# A nanobody against a carrier domain-containing protein

## The starting design and its site

The starting design was a 125-residue nanobody (VHH) directed at a carrier domain-containing protein, possibly just one domain of it. All structures and binding outcomes described here came from a structure prediction model, and none was measured.

Target sequence: MKKGEILAELKKAIYEVQDLSGEKYFEINEHTIPIGNLPGFDSFRVLETLFIVSTALGLEIEDDINLFISPDENRALQLHEISDRIYKQIK

Starting nanobody: QVQLVESGGGSVQAGGSLRLSCAASGSISSNYVMGWFRQAPGKEREGVAALLAGSGRTYYADSVKGRFTVSLDNAKNTVYLQMNSLKPEDTALYYCAAKSLSRGGAYTISSYNYWGQGTQVTVSA

Here is the predicted structure of the unmutated complex.
Amino acid sequence: MKKGEILAELKKAIYEVQDLSGEKYFEINEHTIPIGNLPGFDSFRVLETLFIVSTALGLEIEDDINLFISPDENRALQLHEISDRIYKQIK
Amino acid sequence: QVQLVESGGGSVQAGGSLRLSCAASGSISSNYVMGWFRQAPGKEREGVAALLAGSGRTYYADSVKGRFTVSLDNAKNTVYLQMNSLKPEDTALYYCAAKSLSRGGAYTISSYNYWGQGTQVTVSA
């Protein structure tokens, strides 16, 4: 399992769960911060996103808000950081 | 507690159709995943289809994509599996299952907390 695969599936999953009504187009990239930057992206969307990624990759990813928010730094994480955390969980 | 009761199984010739029903006790919460699994004789139970009750988003195993459709009727608390263009290799005991959003994806059997008794589908050549 490459890190790049996890990041790609995260991006796809966020596009799927995000309902942007057509007022704005939000491009999703490795620097996107889902909690805070994407309207309506709350803890439930975290669970949906992890479900989608788990289904796509055949993984059991911990359903934890702390994959999206650093408790130590008290800040929301970028996609590449979230991907790294998921990768460490599966090693 | 959720109780699940399947119905609609039976025998059909290849190319035919069947619709399975899964009646759930009580309301299906928006955070539930409803899944369909199957187990053929001598094989392991495998995921077939799943539906996120909140969004209506659906997932299908590659072997059934384009032939099977999972749907939810909220008024009846019933999940359906419409099976079209059936093949002999679809012969199996079909199970309805449910879980809340949790660890695992659509086909992670161990993450499903509630299971029906199964309904037999037999497809003859």

Residues are numbered sequentially along each chain, with no antibody numbering scheme. The nanobody sat on the target helix that carries Phe44 through Thr55. Its Val33 (CDR1), Leu52 and Tyr59 (CDR2), and Lys99, Leu101 and Ala106 (CDR3) gathered around the target's Phe51. To one side, the nanobody's Arg57 formed a salt bridge with target Glu16. To the other, its Ala106 and Tyr107 met target Thr55, while its Thr108 and Ser110 reached target Glu60 in the following loop.

Each step changed the best design so far and was judged against it.

## The loops around target Phe51

Step 1, G105V+A106L, made the nanobody much less likely to bind, by the model. In CDR3, Gly105 had grazed target Phe51, Ser54, Thr55 and Leu59, while Ala106 had packed against Phe51 and Thr55 and hydrogen-bonded to Thr55 through its backbone. The variant had no reliable pose. Two larger side chains may have crowded a loop lying close against the helix.

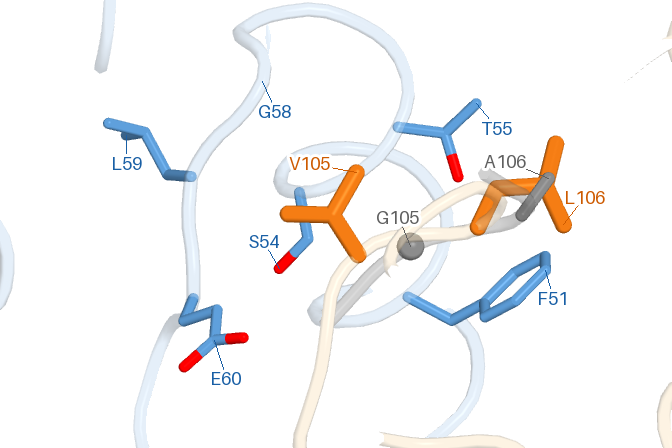
G105V+A106L laid onto the earlier pose near target Phe51, Thr55 and Leu59, with old side chains gray, new ones orange and target residues blue. Throughout, dashed lines are the polar contacts of just the one model drawn; the text follows the consensus of the predictions, so the two can differ.

Step 2 tried V33A+G104S, and the predicted likelihood of binding fell sharply. Val33 had rested on target Phe51, and Gly104 in CDR3 had brushed Phe51, Ser54 and the Leu59 to Ile61 stretch. The model could no longer place the binder confidently. Alanine offers the ring less hydrophobic surface and serine restricts a backbone more than glycine does, so either could have contributed.

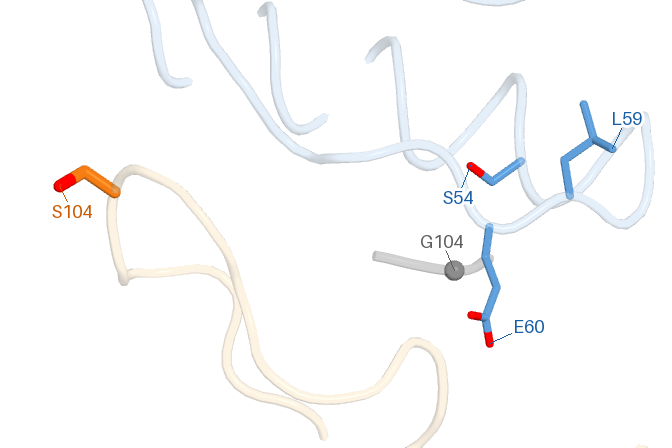
G104S laid onto the earlier pose beside target Ser54, Leu59 and Glu60.

With L101K+S110Y in step 3, the model found binding far less likely. Leu101 had lain across target Phe44, Leu47, Glu48 and Phe51, and Ser110 had hydrogen-bonded to target Glu60. No dependable pose remained. The pair put a charge on a mostly hydrophobic patch and a bulky ring in place of a small hydrogen-bonding group, and their effects could not be separated.

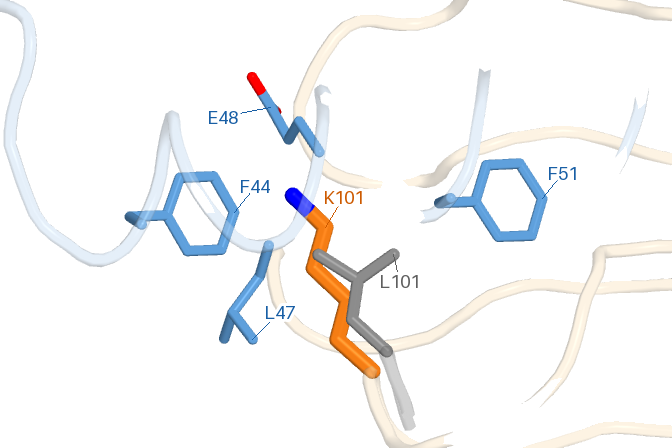
L101K laid onto the earlier pose among target Phe44, Leu47, Glu48 and Phe51.

Step 4 combined L52S+G104R and was also much less likely to bind, according to the model. Leu52 had covered part of target Phe51, which a small polar serine would do poorly. Arginine might suit the acidic target loop near Gly104 in charge, but it needs far more room than glycine. The predicted placement was too uncertain to test either idea.

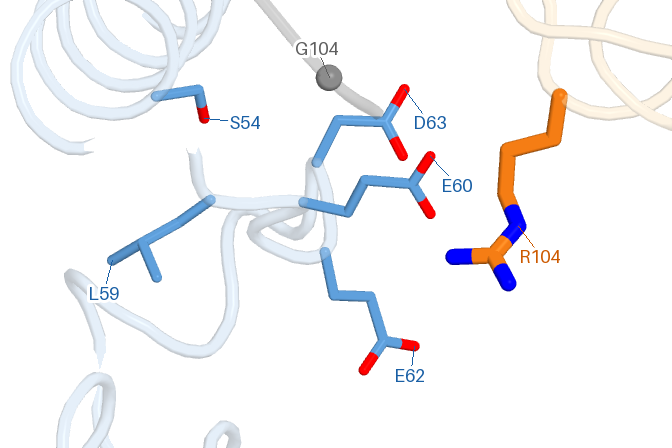
G104R laid onto the earlier pose near target Glu60, Glu62 and Asp63.

## The flanks at target Glu48 and Glu60

In step 5, S55A+T108I lowered the modelled chance of binding. Ser55 in CDR2 had only skimmed target Glu48, and Thr108 in CDR3 had leaned on target Glu60. Both changes removed a hydroxyl beside an acidic residue, which may have been unfavorable, though the variant gave no trustworthy pose to inspect.

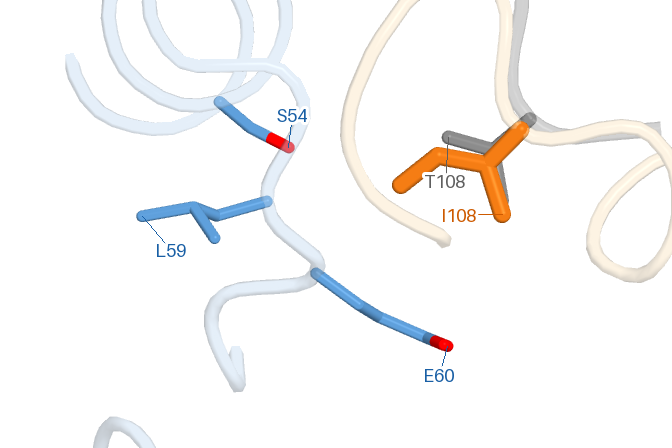
T108I beside target Ser54, Leu59 and Glu60.

The model rated step 6, G104N+A106G, far less likely to bind. Gly104 had made only light contact, but Ala106 had pressed on target Phe51 and Thr55. Its replacement by glycine removed a methyl group and probably loosened the loop, while asparagine added bulk nearby. The complex was not confidently predicted.

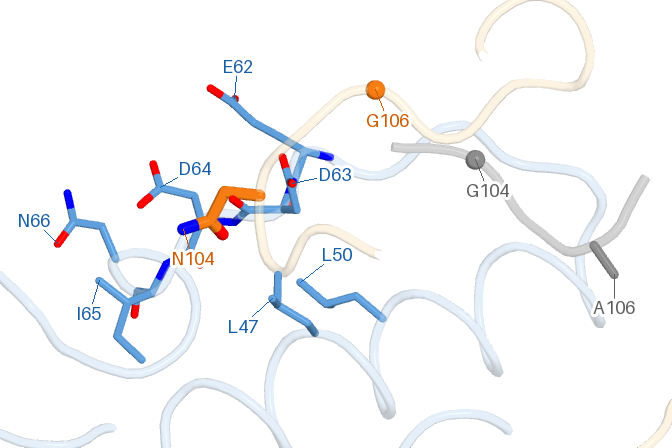
G104N+A106G laid onto the earlier pose, with target Leu47, Leu50 and Glu62 through Asn66.

G104N+Y107G followed in step 7, with a large drop in the predicted chance of binding. Tyr107 had packed against target Thr55, and glycine left no side chain to do so. Again there was no settled pose. Every variant that replaced Gly104 had now fared badly, hinting that the loop needed glycine there, but each had carried a second change.

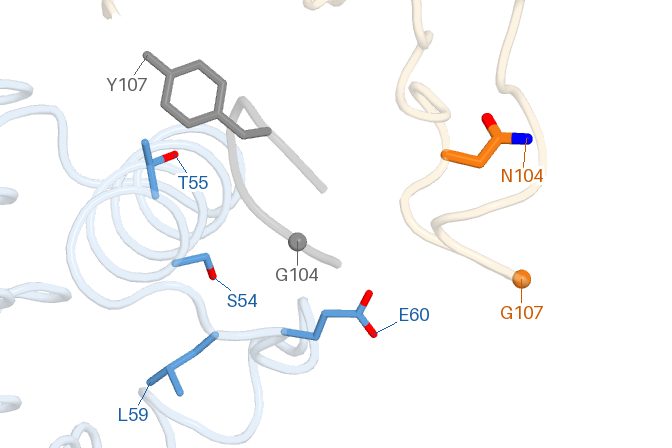
G104N+Y107G laid onto the earlier pose near target Ser54, Thr55, Leu59 and Glu60.

Step 8, S55G+L101Y, came out less likely to bind in the model. Tyr101 met the same target residues as the leucine had (Phe44, Leu47, Glu48 and Phe51), while Gly55 lost the serine's faint touch on Glu48. The ring thus fitted without finding new partners. A more flexible CDR2 may have been the cost, but the contacts did not settle it.

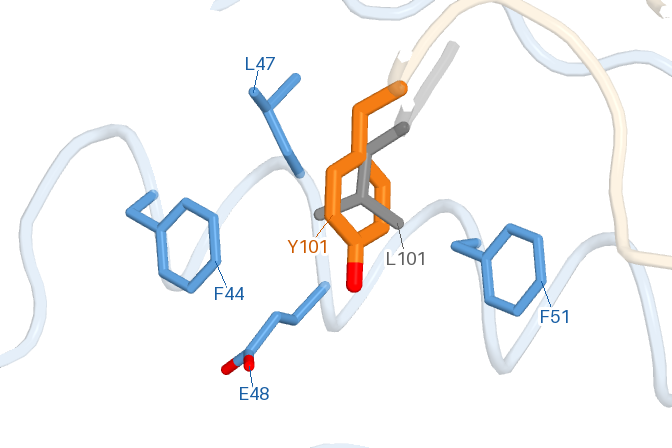
L101Y against target Phe44, Leu47, Glu48 and Phe51.

Step 9, N31I+S55V, came out more likely to bind in the model. Val55 packed against target Leu20 and Glu48 and formed a backbone hydrogen bond to Glu48. Ile31 in CDR1 held no steady contact, where the asparagine had grazed target Phe44. Elsewhere, the nanobody's Tyr32, Leu52 and Tyr59 gained target Phe44, Ile52 and Thr55 respectively, while its Lys99 eased off Phe51. A compact hydrophobic group reaching Leu20 was the likelier explanation, though Ile31 could have helped indirectly. Both changes were carried forward.

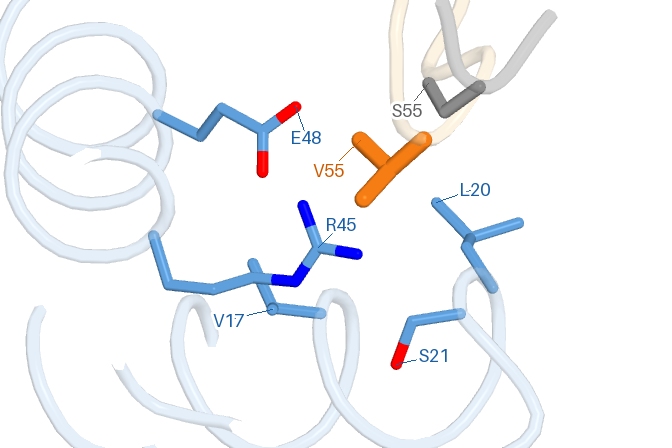
S55V among target Val17, Leu20, Ser21, Arg45 and Glu48.

## The helix face and the adjoining target loop

For step 10, L52S+Y59Q, the model judged binding much less likely. Leu52 had been lying on target Glu48, Phe51 and Ile52, and Tyr59 on target Phe51 and Thr55. The variant could not be placed with confidence. Smaller polar side chains at both CDR2 positions probably stripped away much of the hydrophobic cover for Phe51.

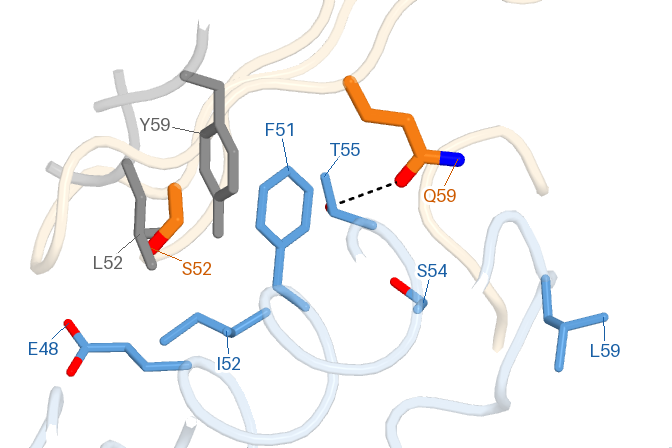
L52S+Y59Q beside target Glu48, Phe51, Ile52 and Thr55.

K99G+G105P, in step 11, raised the predicted likelihood of binding. Pro105 packed against target Ser54, Gly58, Leu59 and Glu60, where the glycine had made only glancing contacts. Gly99 gave up the lysine's marginal touch on target Phe51. The nanobody's Tyr32 spread onto target Leu47, Glu48 and Phe51, while its Leu101 withdrew from Phe44 and Leu47 and its Arg57 from Leu20. Proline may have stiffened CDR3 in a shape suited to the helix end, and losing the lysine may have made room for Tyr32. Both changes were kept.

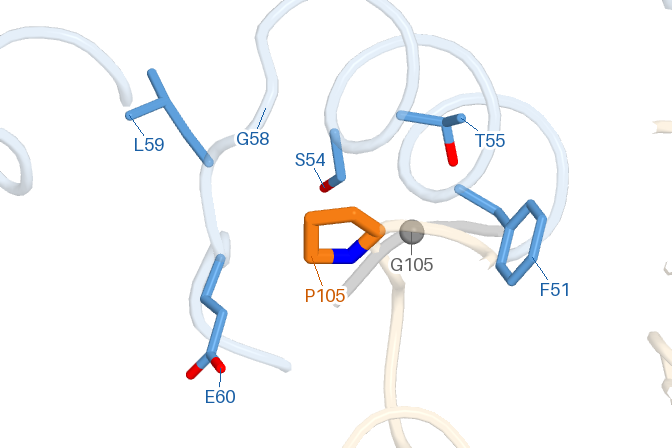
G105P beside target Ser54, Gly58, Leu59 and Glu60.

Step 12 made the single change L101R, and the design became more likely to bind, by the model. Leu101 had by then only brushed target Leu47, and Arg101 brushed both Leu47 and Asp63. The nanobody's Val55 traded target Glu16 for Arg45, its Arg57 traded Ile52 for Leu20, and its Tyr112 left Phe51. These shifts did not clearly explain the gain, although a positive charge near the acidic loop may have helped. The lysine of step 3 had faced different conditions, with position 101 still packed on the helix and a second change alongside. Arg101 was retained.

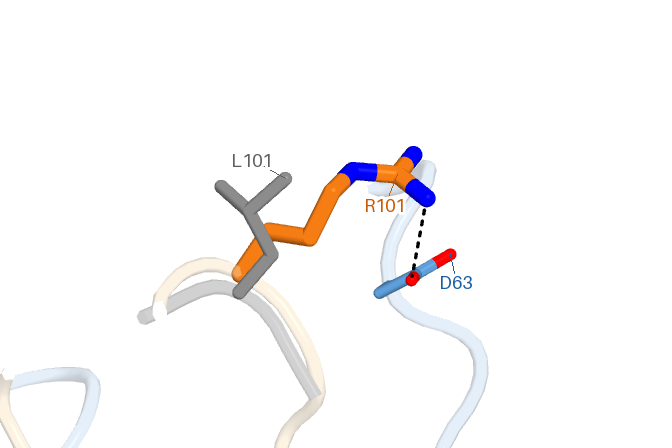
L101R near target Asp63.

In step 13, L52I+G104N left the nanobody far less likely to bind, as the model saw it. Leu52 had fitted against target Glu48, Phe51 and Ile52, and Gly104 had just touched Phe51, Ser54 and Glu60. No convincing pose emerged. Isoleucine preserves hydrophobicity but branches closer to the backbone, which might have spoiled the fit. Asn104, present in earlier setbacks, was at least as plausible a cause.

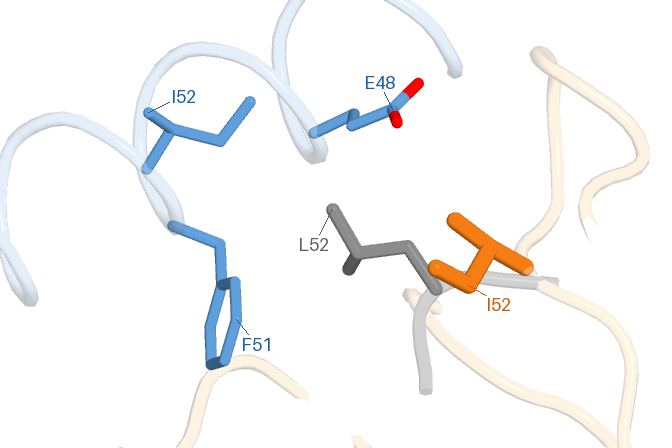
L52I beside target Glu48, Phe51 and Ile52.

## CDR3 and the contacts along the helix

Step 14 applied P105G+A106I, and binding was predicted to be less likely. Gly105 returned to light contact, losing the proline's packing at the helix end. Ile106 kept the alanine's contacts with target Phe51 and Thr55, including the backbone hydrogen bond. The nanobody's Arg103 lost its packing on target Leu47, Leu50 and Ile61, and new backbone hydrogen bonds, from Ser102 to target Asp63 and from Arg103 to Ile61, evidently did not compensate. This fitted the idea that proline organized the loop, though Ile106 could also have shifted it.

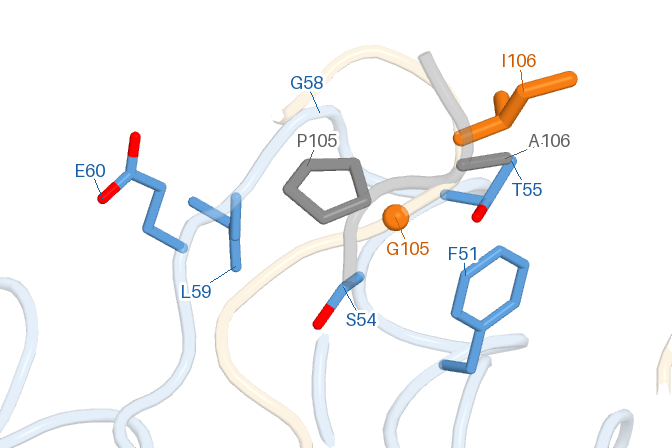
P105G+A106I near target Phe51, Ser54, Thr55 and Gly58 through Glu60.

After G54V+R103N in step 15, the modelled chance of binding was much lower. Gly54 in CDR2 had hydrogen-bonded to target Glu48 through its backbone. Arg103 had stretched along target Leu47, Leu50, Ile61 and Asp63, with hydrogen bonds to the backbones of Phe51 and Asp63. The variant lacked a reliable pose. Asparagine was probably too short to span that surface, and valine may have strained the CDR2 turn.

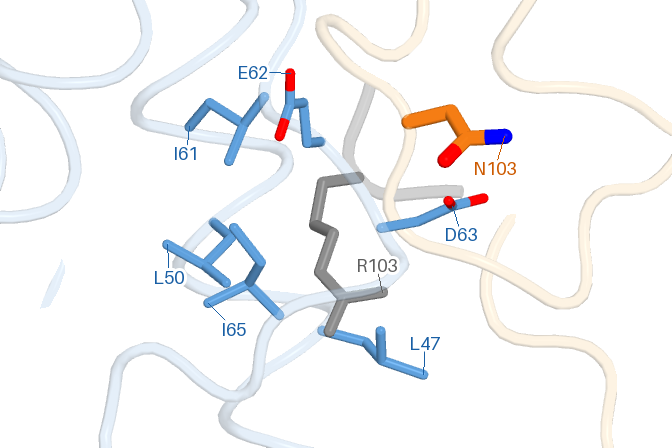
R103N laid onto the earlier pose among target Leu47, Leu50, Ile61 and Asp63.

V33S alone, in step 16, made binding less likely by the model's estimate. Ser33 still contacted target Phe51, and the nanobody's Tyr107 picked up target Thr55. Since the contact survived, its quality probably mattered: a small polar side chain is a poorer partner for an aromatic ring than valine. The alanine in step 2 had likewise offered less hydrophobic surface.

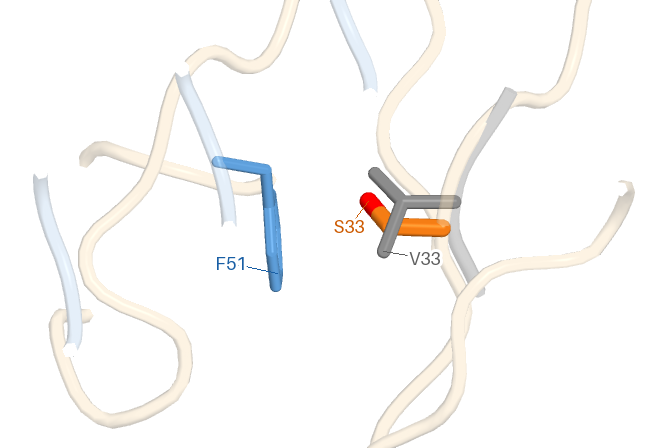
V33S beside target Phe51.

Step 17, Y32N+V55Y, was far less likely to bind in the prediction. Tyr32 had covered target Phe44, Leu47, Glu48 and Phe51, and Val55 had nestled among target Leu20, Arg45 and Glu48. The model found no secure placement. Asparagine could hardly replace the broad aromatic surface, and tyrosine may have been too large for the valine's niche.

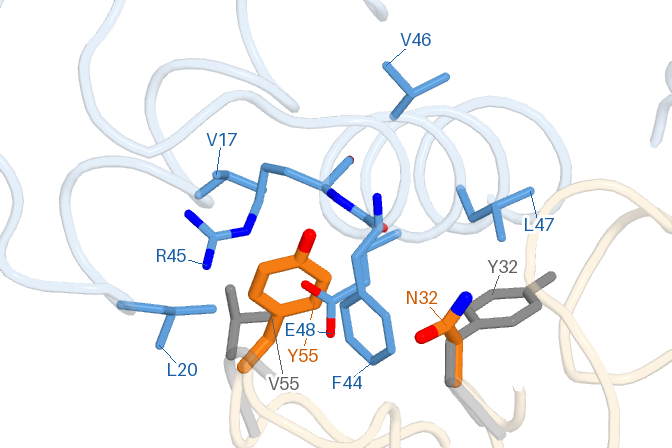
Y32N+V55Y laid onto the earlier pose near target Leu20, Phe44, Arg45, Leu47 and Glu48.

## What the target wants from a binder

The best design overall came from step 12 and carried N31I+S55V+K99G+L101R+G105P. By the model, it was far more likely to bind than the starting design, and its interface was confidently predicted.

Final nanobody: QVQLVESGGGSVQAGGSLRLSCAASGSISSIYVMGWFRQAPGKEREGVAALLAGVGRTYYADSVKGRFTVSLDNAKNTVYLQMNSLKPEDTALYYCAAGSRSRGPAYTISSYNYWGQGTQVTVSA

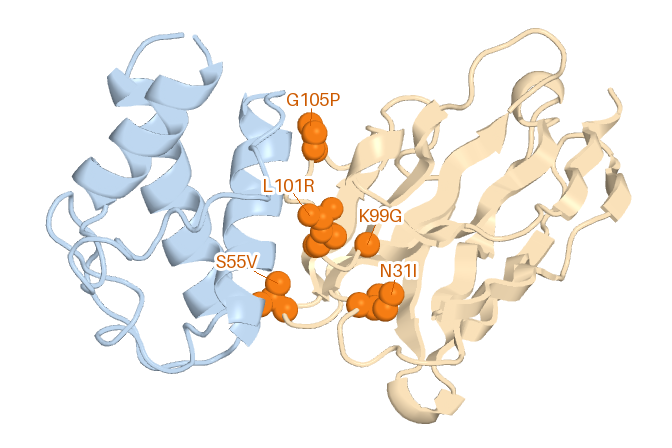
The final complex, with the target pale blue, the nanobody pale orange and side chains that differ from the start shown as orange spheres.

The predictions favored hydrophobic and aromatic cover around target Phe51, supplied by the nanobody's Tyr32, Val33, Leu52, Tyr59 and Ala106. Toward target Leu20 and Glu48, they favored a compact hydrophobic residue at binder position 55, with the backbones of Gly54 and Val55 hydrogen-bonding to Glu48 and Arg57 keeping its salt bridge to Glu16. In CDR3, they favored proline at 105 against the helix end, a long arginine at 103 across target Leu47, Leu50 and Ile61, and arginine at 101 near Asp63 once Tyr32 covered the hydrophobic patch.

They disfavored small polar residues around Phe51, replacement of Gly104, and a bulky ring at binder position 55. No variant that enlarged or shrank Ala106 improved on its parent. Only L101R and V33S were tested alone, so the other preferences were inferred from paired changes and modelled contacts.